Side-chain swaps in a nanobody against a Tistrella assembly factor

A protein surface that mixes nonpolar side chains, charged groups and exposed backbone poses a chemical problem: covering it displaces water, and any polar group buried along the way needs a new partner. The site here was such a surface, formed by helices, strands and loops of NADH dehydrogenase [ubiquinone] 1 alpha subcomplex assembly factor 3 from Tistrella. The binder was a nanobody (VHH). All structures and changes in binding were computed predictions, unconfirmed by measurement.

Target sequence: MDLTPKLADGAKVVQGYAEGRFRIGGEIFPHSVLVMPGVVEAWQVADLATASVDSLEPVLAAGRAGTVEVLIIGCGPRTQLVPRPLREALKAAGIGVEGMDTGAAARTYNVMTMEDRKAAAALIVL

Starting nanobody: EVQLLESGGGEVQPGGSLRLSCAASGFTVSDNFMSWYRQAPGKQREWVSVIFPSGFTLYAESVKGRFTISRDNAKNTLYLQMSSLRAEDTAVYYCAKLDLSGSPFGSHYWGQGTLVTVKP

Backbone model:
Amino acid sequence: MDLTPKLADGAKVVQGYAEGRFRIGGEIFPHSVLVMPGVVEAWQVADLATASVDSLEPVLAAGRAGTVEVLIIGCGPRTQLVPRPLREALKAAGIGVEGMDTGAAARTYNVMTMEDRKAAAALIVL
Amino acid sequence: EVQLLESGGGEVQPGGSLRLSCAASGFTVSDNFMSWYRQAPGKQREWVSVIFPSGFTLYAESVKGRFTISRDNAKNTLYLQMSSLRAEDTAVYYCAKLDLSGSPFGSHYWGQGTLVTVKP
């Protein structure tokens, strides 16, 4: 039995994630993205291992404001360790973090956002 | 084949406690997002709690401080410890495994559910 939840108003779901781009909420993003309730922004990241804390500031600000409680990180084609500086900054902002490959991250994020679970995604493009 | 079998439901007085169990087979509980959902009569199924592969847990606001999700990796079993139960907690409780293979939007495998009734 598969009980598909109703979409929240303004929810941004990831519809596609291949060939150097994402389709999110009907729009195309040919780059890495930060996805939050109602917002999609470019994520300035070349490589997760060296991603700056500052690159996550929109997510960190949302965590401090209480509008985001968890960040799902899409690490590219394969799961990578989320660097300690990022984990510590997210923890300080009250945000749980889980890293996985980008495809898994997109699908996990979709489930959480359709259930309005105060989730964000930071997705490295494939 | 993925299977999820809930148990531990029953009748309880307000303020009481119950522990729900979900025996899983066909996959490893600790490698997956595992959740509890509930559905009260006449209402939509709602999310209650999730435990991440990393062990991080989240709770719906209505149950924070009263419910605890956990797992036993040796028994491949998910748990929900419920305390300070209230009438509004009356529902069928479902164990769920996040399914990342069947839909681009994600979906779940569901158990059959176990009934929790909180009586006056």

Residues were numbered sequentially along each chain, without an antibody numbering scheme. Each design was made from the running best, initially the starting nanobody, and its swaps were carried forward only if it ranked higher.

The first design, p.Phe56Leu in CDR2, was predicted to bind better and became the running best. Phe56 had rested against target Val70 and Gly96, whereas leucine kept only Gly96. Binder Phe52 gained contact with target Ile72, while binder Phe33 lost target Glu98 and Met112. The smaller side chain may have let the neighbouring Phe52 ring settle more favorably.

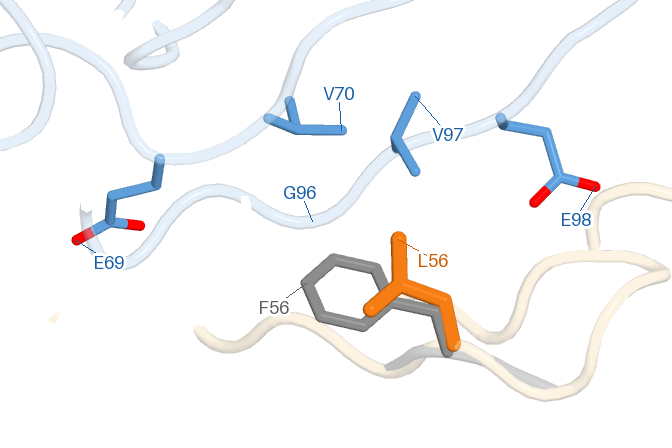
The p.Phe56Leu swap near target Val70, Gly96 and Val97, with the old side chain gray, the new one orange and target residues blue. These views use one predicted model apiece and draw its polar contacts as dashes; a bond that most other predictions lack is treated as absent in the text.

The combination p.Phe33Glu + p.Leu56Ile + p.Leu98Thr scored far below the running best and could not be placed reliably on the target. Binder Phe33 had covered target Met100 and Thr108, Leu56 had met target Gly96, and Leu98 had lain against target Thr108 and Val111. Bringing a charge and a hydroxyl to this largely nonpolar surface was plausibly costly, though no swap was isolated.

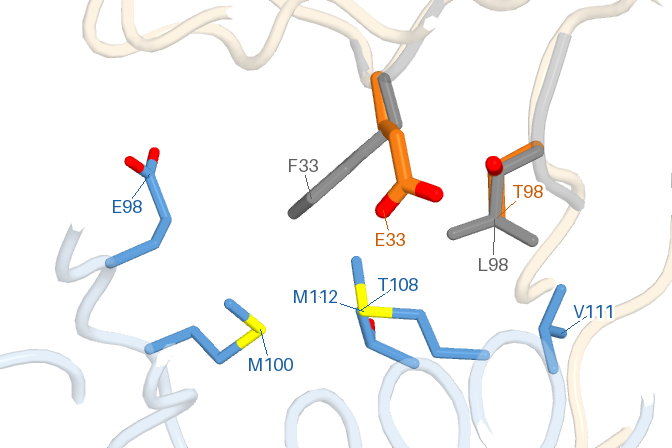
The p.Phe33Glu and p.Leu98Thr swaps laid onto the earlier pose, with target Met100, Thr108 and Val111.

With p.Ser54Phe + p.Leu100Asp + p.Ser103Ile, the design ranked far lower and had no dependable binding geometry. Binder Ser54 had hydrogen-bonded to target Glu98 through both backbone and side chain. In CDR3, Leu100 had contacted target Ala104 and Arg107, and Ser103 had grazed that arginine. Losing either the Ser54 hydroxyl or the leucine's packing could have contributed.

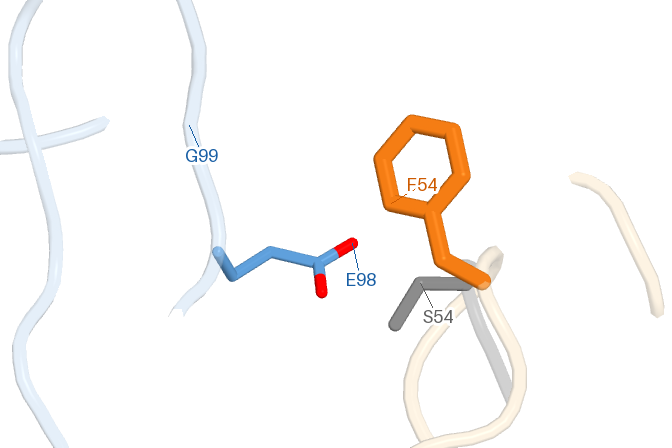
The p.Ser54Phe swap laid onto the earlier pose, beside target Glu98 and Gly99.

The single CDR3 swap p.Leu98Tyr was predicted to bind worse. Leucine had fitted against Thr108 and Val111 on a target helix. Tyrosine kept Val111, reached target Arg107 and hydrogen-bonded to its backbone, but gave up Thr108. The new bond apparently did not repay the loss of leucine's fit.

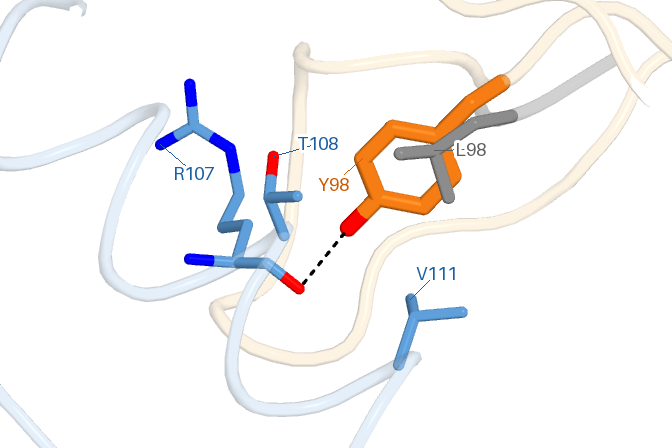
The p.Leu98Tyr swap with target Arg107, Thr108 and Val111.

In CDR2, p.Phe52Leu ranked lower. The ring had spanned target Ile72, Glu98 and Met112, while leucine reached only Glu98. Binder Phe33 and Pro53 gained contact with that glutamate, and framework Tyr37 formed a hydrogen bond to target Arg117. These additions did not compensate, suggesting that the ring's reach to nonpolar side chains mattered more.

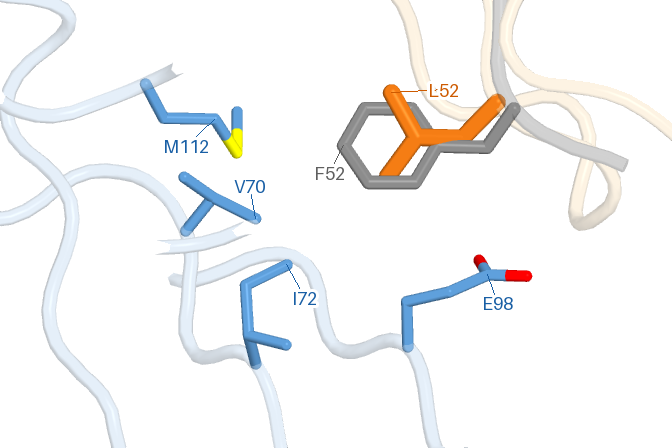
The p.Phe52Leu swap among target Val70, Ile72, Glu98 and Met112.

A design carrying p.Ser54Arg + p.Leu58Asp + p.Tyr59Ser scored far below the running best, and its placement was uncertain. It removed the binder hydroxyl that bonded to target Glu98 and put a carboxylate where Leu58 had covered target Val70. Binder Tyr59 had only brushed target Glu69. An aspartate near that acidic residue might have been repelled, but the effects could not be separated.

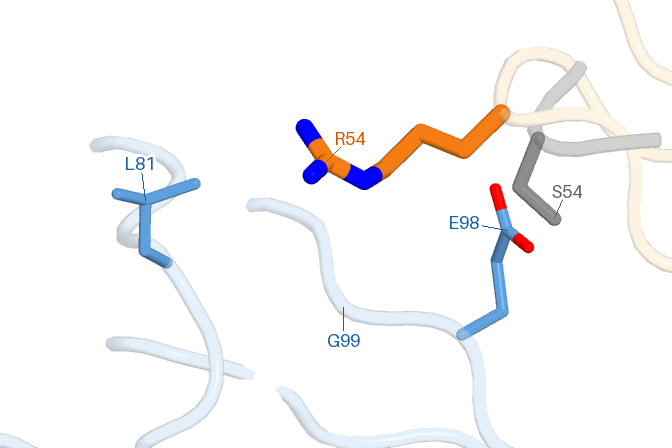
The p.Ser54Arg swap with target Leu81, Glu98 and Gly99.

For p.Pro53Thr + p.Tyr59Asn + p.Leu98Ile, predicted binding was far worse. Binder position 53 stayed marginally in touch with target Glu98, and position 59 lost its faint contact with target Glu69. Unlike leucine, Ile98 missed target Thr108 and scarcely reached Val111. Binder Ser54 also lost its backbone hydrogen bond to target Glu98, so a shifted CDR2 and poorer helix packing were both possible causes.

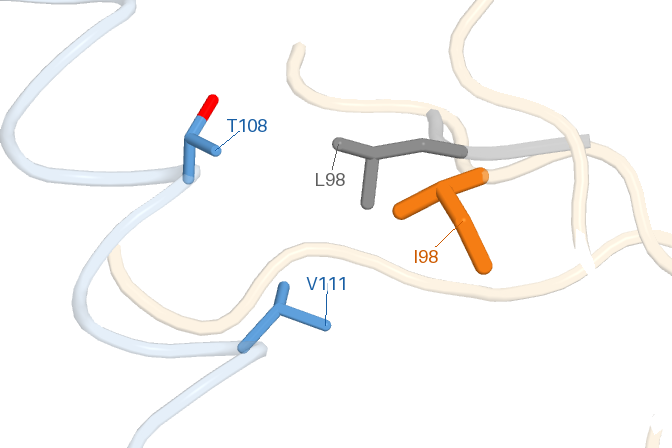
The p.Leu98Ile swap beside target Thr108 and Val111.

The CDR3 swap p.Pro104Ser ranked about level with the running best and was not kept. Serine preserved the backbone hydrogen bond to target Asn110 and added a bond to the backbone of target Gln15. Such a bond replaces one to water, which may explain the lack of a net gain.

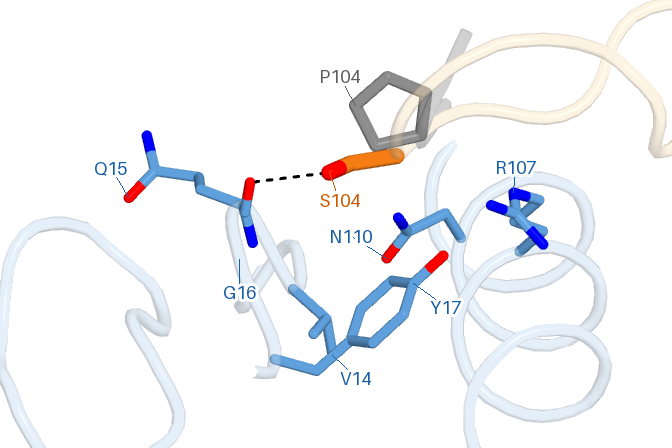
The p.Pro104Ser swap near target Gln15, Tyr17, Arg107 and Asn110.

Back in CDR2, p.Leu56Tyr was predicted to bind far worse. Tyrosine retained the contact with target Gly96 and hydrogen-bonded to its backbone. However, binder Phe52 lost target Ile72, while binder Phe33 regained target Glu98 and Met112, much as in the starting design. Both aromatic residues at position 56 thus seemed to hinder Phe52, although that alone did not explain the size of this drop.

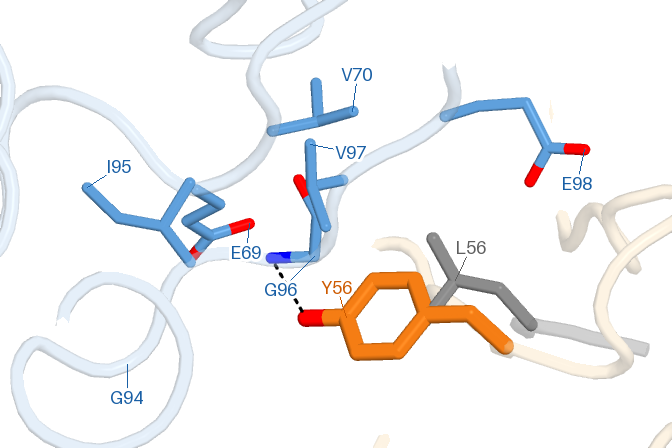
The p.Leu56Tyr swap with target Val70, Gly96, Val97 and Glu98.

Together, p.Phe52Lys + p.Phe105Leu + p.Gly106Asn ranked far lower and gave no trustworthy model of the complex. Binder Phe52 had covered target Ile72, Glu98 and Met112, binder Phe105 had rested on target Val13 and Met114, and binder Gly106 had skimmed target Asp2, Arg107 and Val111. Removing both rings and bringing a charge toward nonpolar side chains were likely costs, though their shares were unknown.

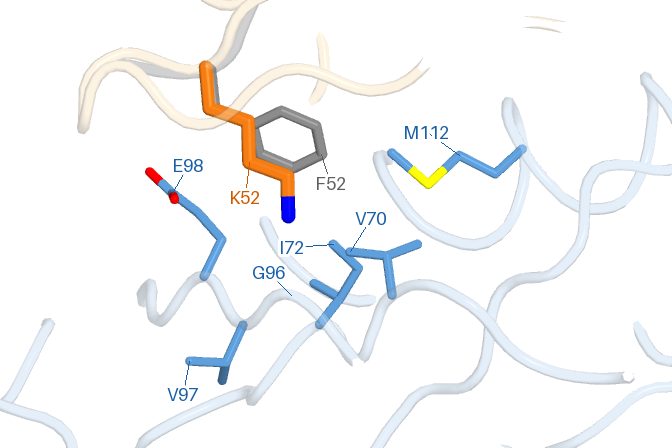
The p.Phe52Lys swap laid onto the earlier pose, among target Ile72, Glu98 and Met112.

The design p.Phe33Ile + p.Pro104Leu + p.Ser107Pro scored far above the running best and replaced it. Binder Leu104 kept the backbone bond to target Asn110 and added packing against target Gln15, Tyr17, Ala106 and Arg107. Binder Ile33 held target Thr108 but not Met100, and binder Pro107 lost serine's slight contacts with target Asp2 and Val111. Elsewhere, binder Phe105 gained target Gln15 and binder Phe52 lost target Met112. Leucine's broader coverage offered a plausible explanation, but its share was not isolated.

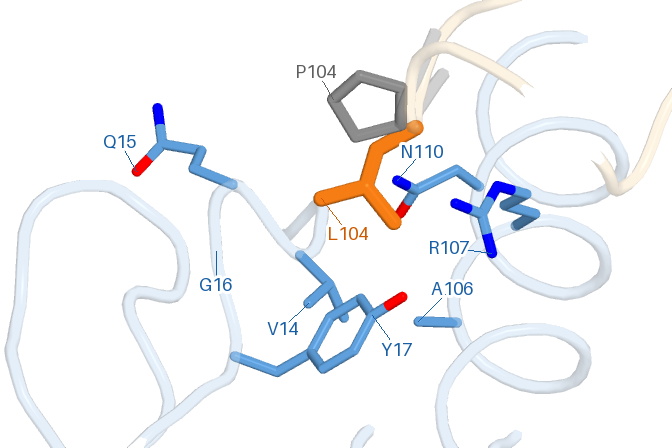
The p.Pro104Leu swap with target Gln15, Tyr17, Ala106, Arg107 and Asn110.

On that background, p.Phe52Asp was predicted to bind far worse, and the nanobody's position became uncertain. The ring had lain against target Ile72 and Glu98. Aspartate offered little nonpolar surface to the first and carried the same charge as the second, so lost packing and repulsion probably acted together.

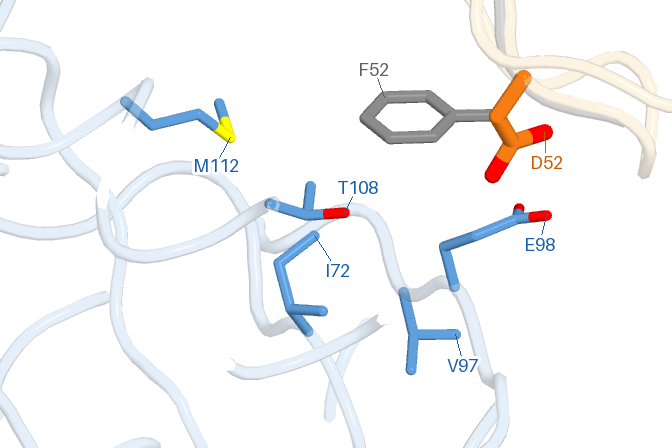
The p.Phe52Asp swap laid onto the earlier pose, near target Ile72, Glu98 and Met112.

The reversion p.Pro107Ser ranked higher and became the running best. Binder Pro107 had made no lasting contact, and serine only grazed target Val111, while binder Leu100 stopped packing against target Arg107. These contacts did not explain the gain; proline may have constrained CDR3 unfavorably. The result suggested that the earlier large gain came from binder Ile33, Leu104 or both.

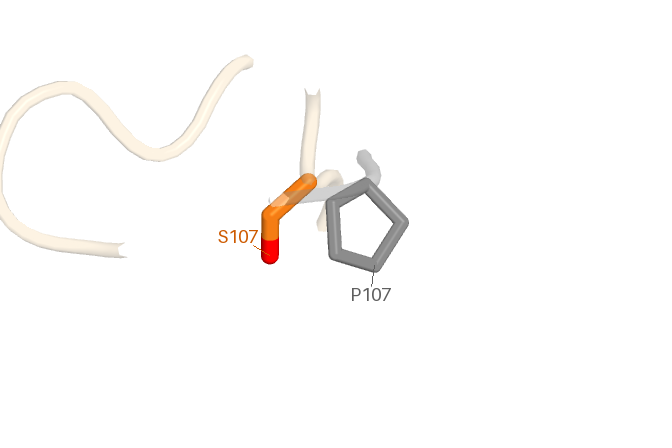
The p.Pro107Ser swap, with no target residue close enough to be drawn.

The set p.Ser54Pro + p.Tyr59Phe + p.Gly106Glu scored far below the running best. Binder Pro54 still touched target Glu98 but, having neither a hydroxyl nor a backbone NH, lost both hydrogen bonds. Binder Phe59 brushed target Glu69 as tyrosine had, and binder Glu106 lost glycine's faint contact with target Val111. Binder Leu56 moved from target Val97 to Glu98, and binder His108 met target Val111. The missing bonds were a likely cause, though not separable from the other changes.

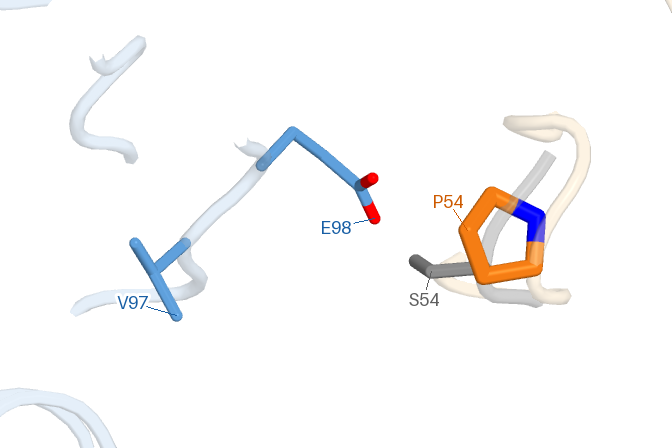
The p.Ser54Pro swap beside target Val97 and Glu98.

With p.Leu104Ile, predicted binding was essentially unchanged, so leucine stayed. Isoleucine kept the packing against target Gln15 and Tyr17 and the backbone bond to target Asn110. It lost target Arg107, while binder Phe105 picked up target Pro5. This patch appeared to accept either branched shape.

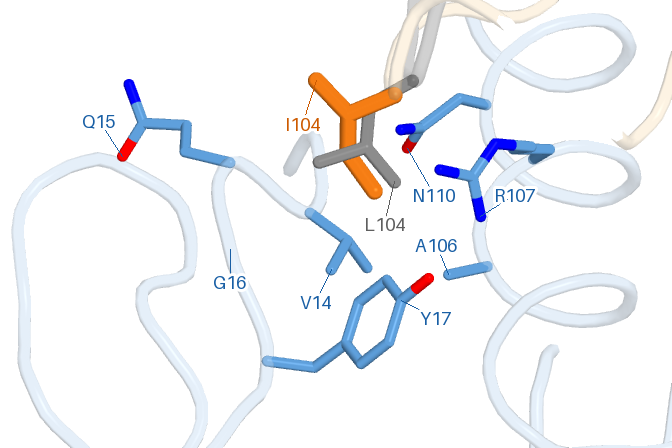
The p.Leu104Ile swap with target Gln15, Tyr17, Arg107 and Asn110.

The CDR2 swap p.Pro53Ile scored on a par with the running best and was not carried forward. Proline had only just reached target Glu98, whereas isoleucine formed a backbone hydrogen bond to it. Binder Phe105 again gained target Pro5. The loss of proline's rigidity may have offset these additions.

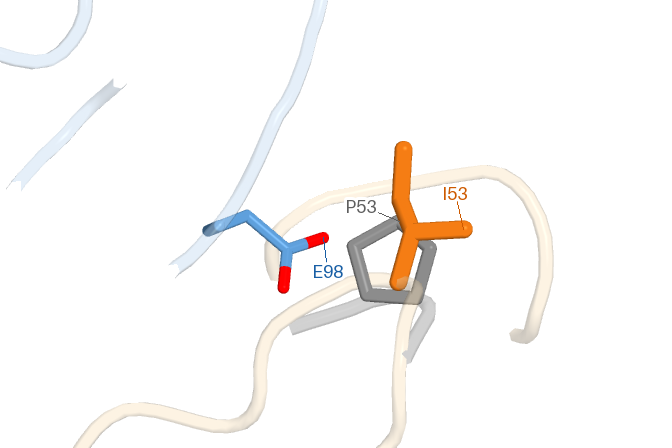
The p.Pro53Ile swap beside target Glu98.

A design with p.Ser54Tyr + p.Ser101Arg + p.Ser103Ala ranked lower. Binder Tyr54 kept the backbone bond to target Glu98 but traded the side-chain bond for packing. Binder positions 101 and 103 remained at the fringe of target Arg107, and binder His108 gained target Val111. The lost serine bond, or a new positive charge near the target's arginine, could have been responsible.

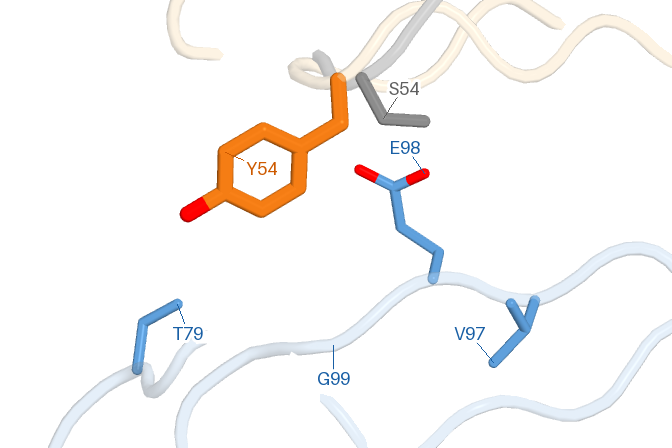
The p.Ser54Tyr swap with target Thr79, Val97, Glu98 and Gly99.

The combination p.Phe52Asn + p.Leu58Ile + p.Leu104Glu was predicted to bind far worse and yielded no reliable arrangement on the target. Binder Phe52 had contacted target Ile72 and Glu98, binder Leu58 had covered target Glu69 and Val70, and binder Leu104 had lain against target Gln15, Tyr17 and Arg107 while bonding to Asn110. Making positions 52 and 104 polar at once probably disturbed the packing of both CDR2 and CDR3, but no single swap could be blamed.

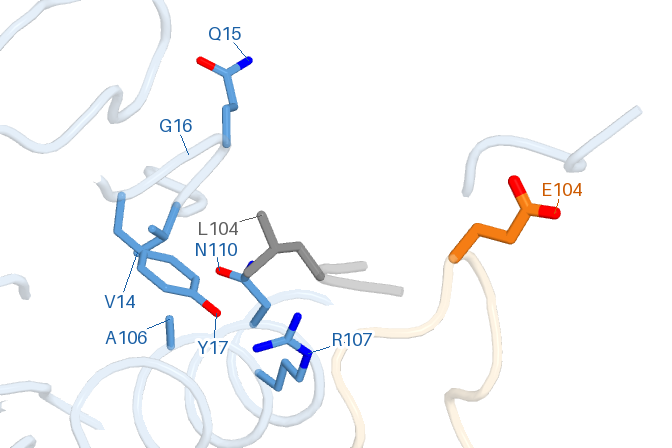
The p.Leu104Glu swap laid onto the earlier pose, near target Gln15, Tyr17, Arg107 and Asn110.

The best design overall carried p.Phe33Ile + p.Phe56Leu + p.Pro104Leu. It was predicted to bind far better than the starting nanobody, and its interface was modelled with confidence.

Final nanobody: EVQLLESGGGEVQPGGSLRLSCAASGFTVSDNIMSWYRQAPGKQREWVSVIFPSGLTLYAESVKGRFTISRDNAKNTLYLQMSSLRAEDTAVYYCAKLDLSGSLFGSHYWGQGTLVTVKP

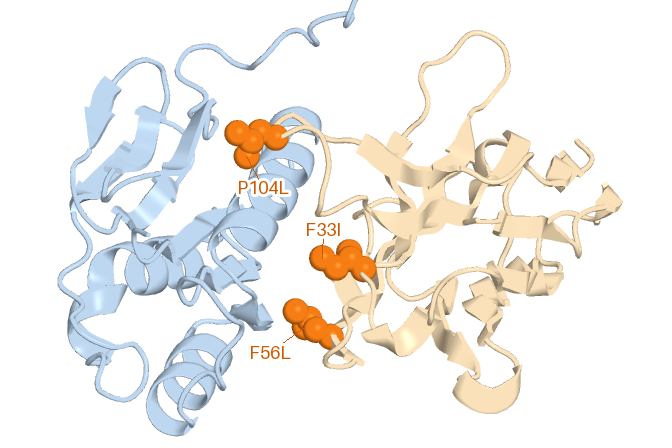
The final complex, with the target pale blue, the binder pale orange and the side chains that differ from the start as orange spheres.

The predictions favored well-fitted nonpolar side chains around a few specific polar contacts. In CDR2, that meant phenylalanine at binder position 52 against target Ile72, serine at 54 bonding to target Glu98, and leucine at 56 over target Gly96. In CDR3, it meant leucine at 98 against target Thr108 and Val111, and leucine or isoleucine at 104 against target Gln15 and Tyr17, a benefit seen only alongside binder Ile33. Binder Leu58, Leu100 and Phe105 added packing but were never varied alone. Framework Tyr37, Trp47 and Lys64 met target Glu115, Arg117 and Glu69, respectively, and went untested.

The predictions disfavored aromatic rings at binder position 56, tyrosine at 98, and smaller or charged residues at 52. Every design that replaced Ser54 also ranked lower, though always with other swaps present. Extra hydrogen bonds brought no predicted gain by themselves, and designs that acquired them at the expense of nonpolar packing scored below the running best.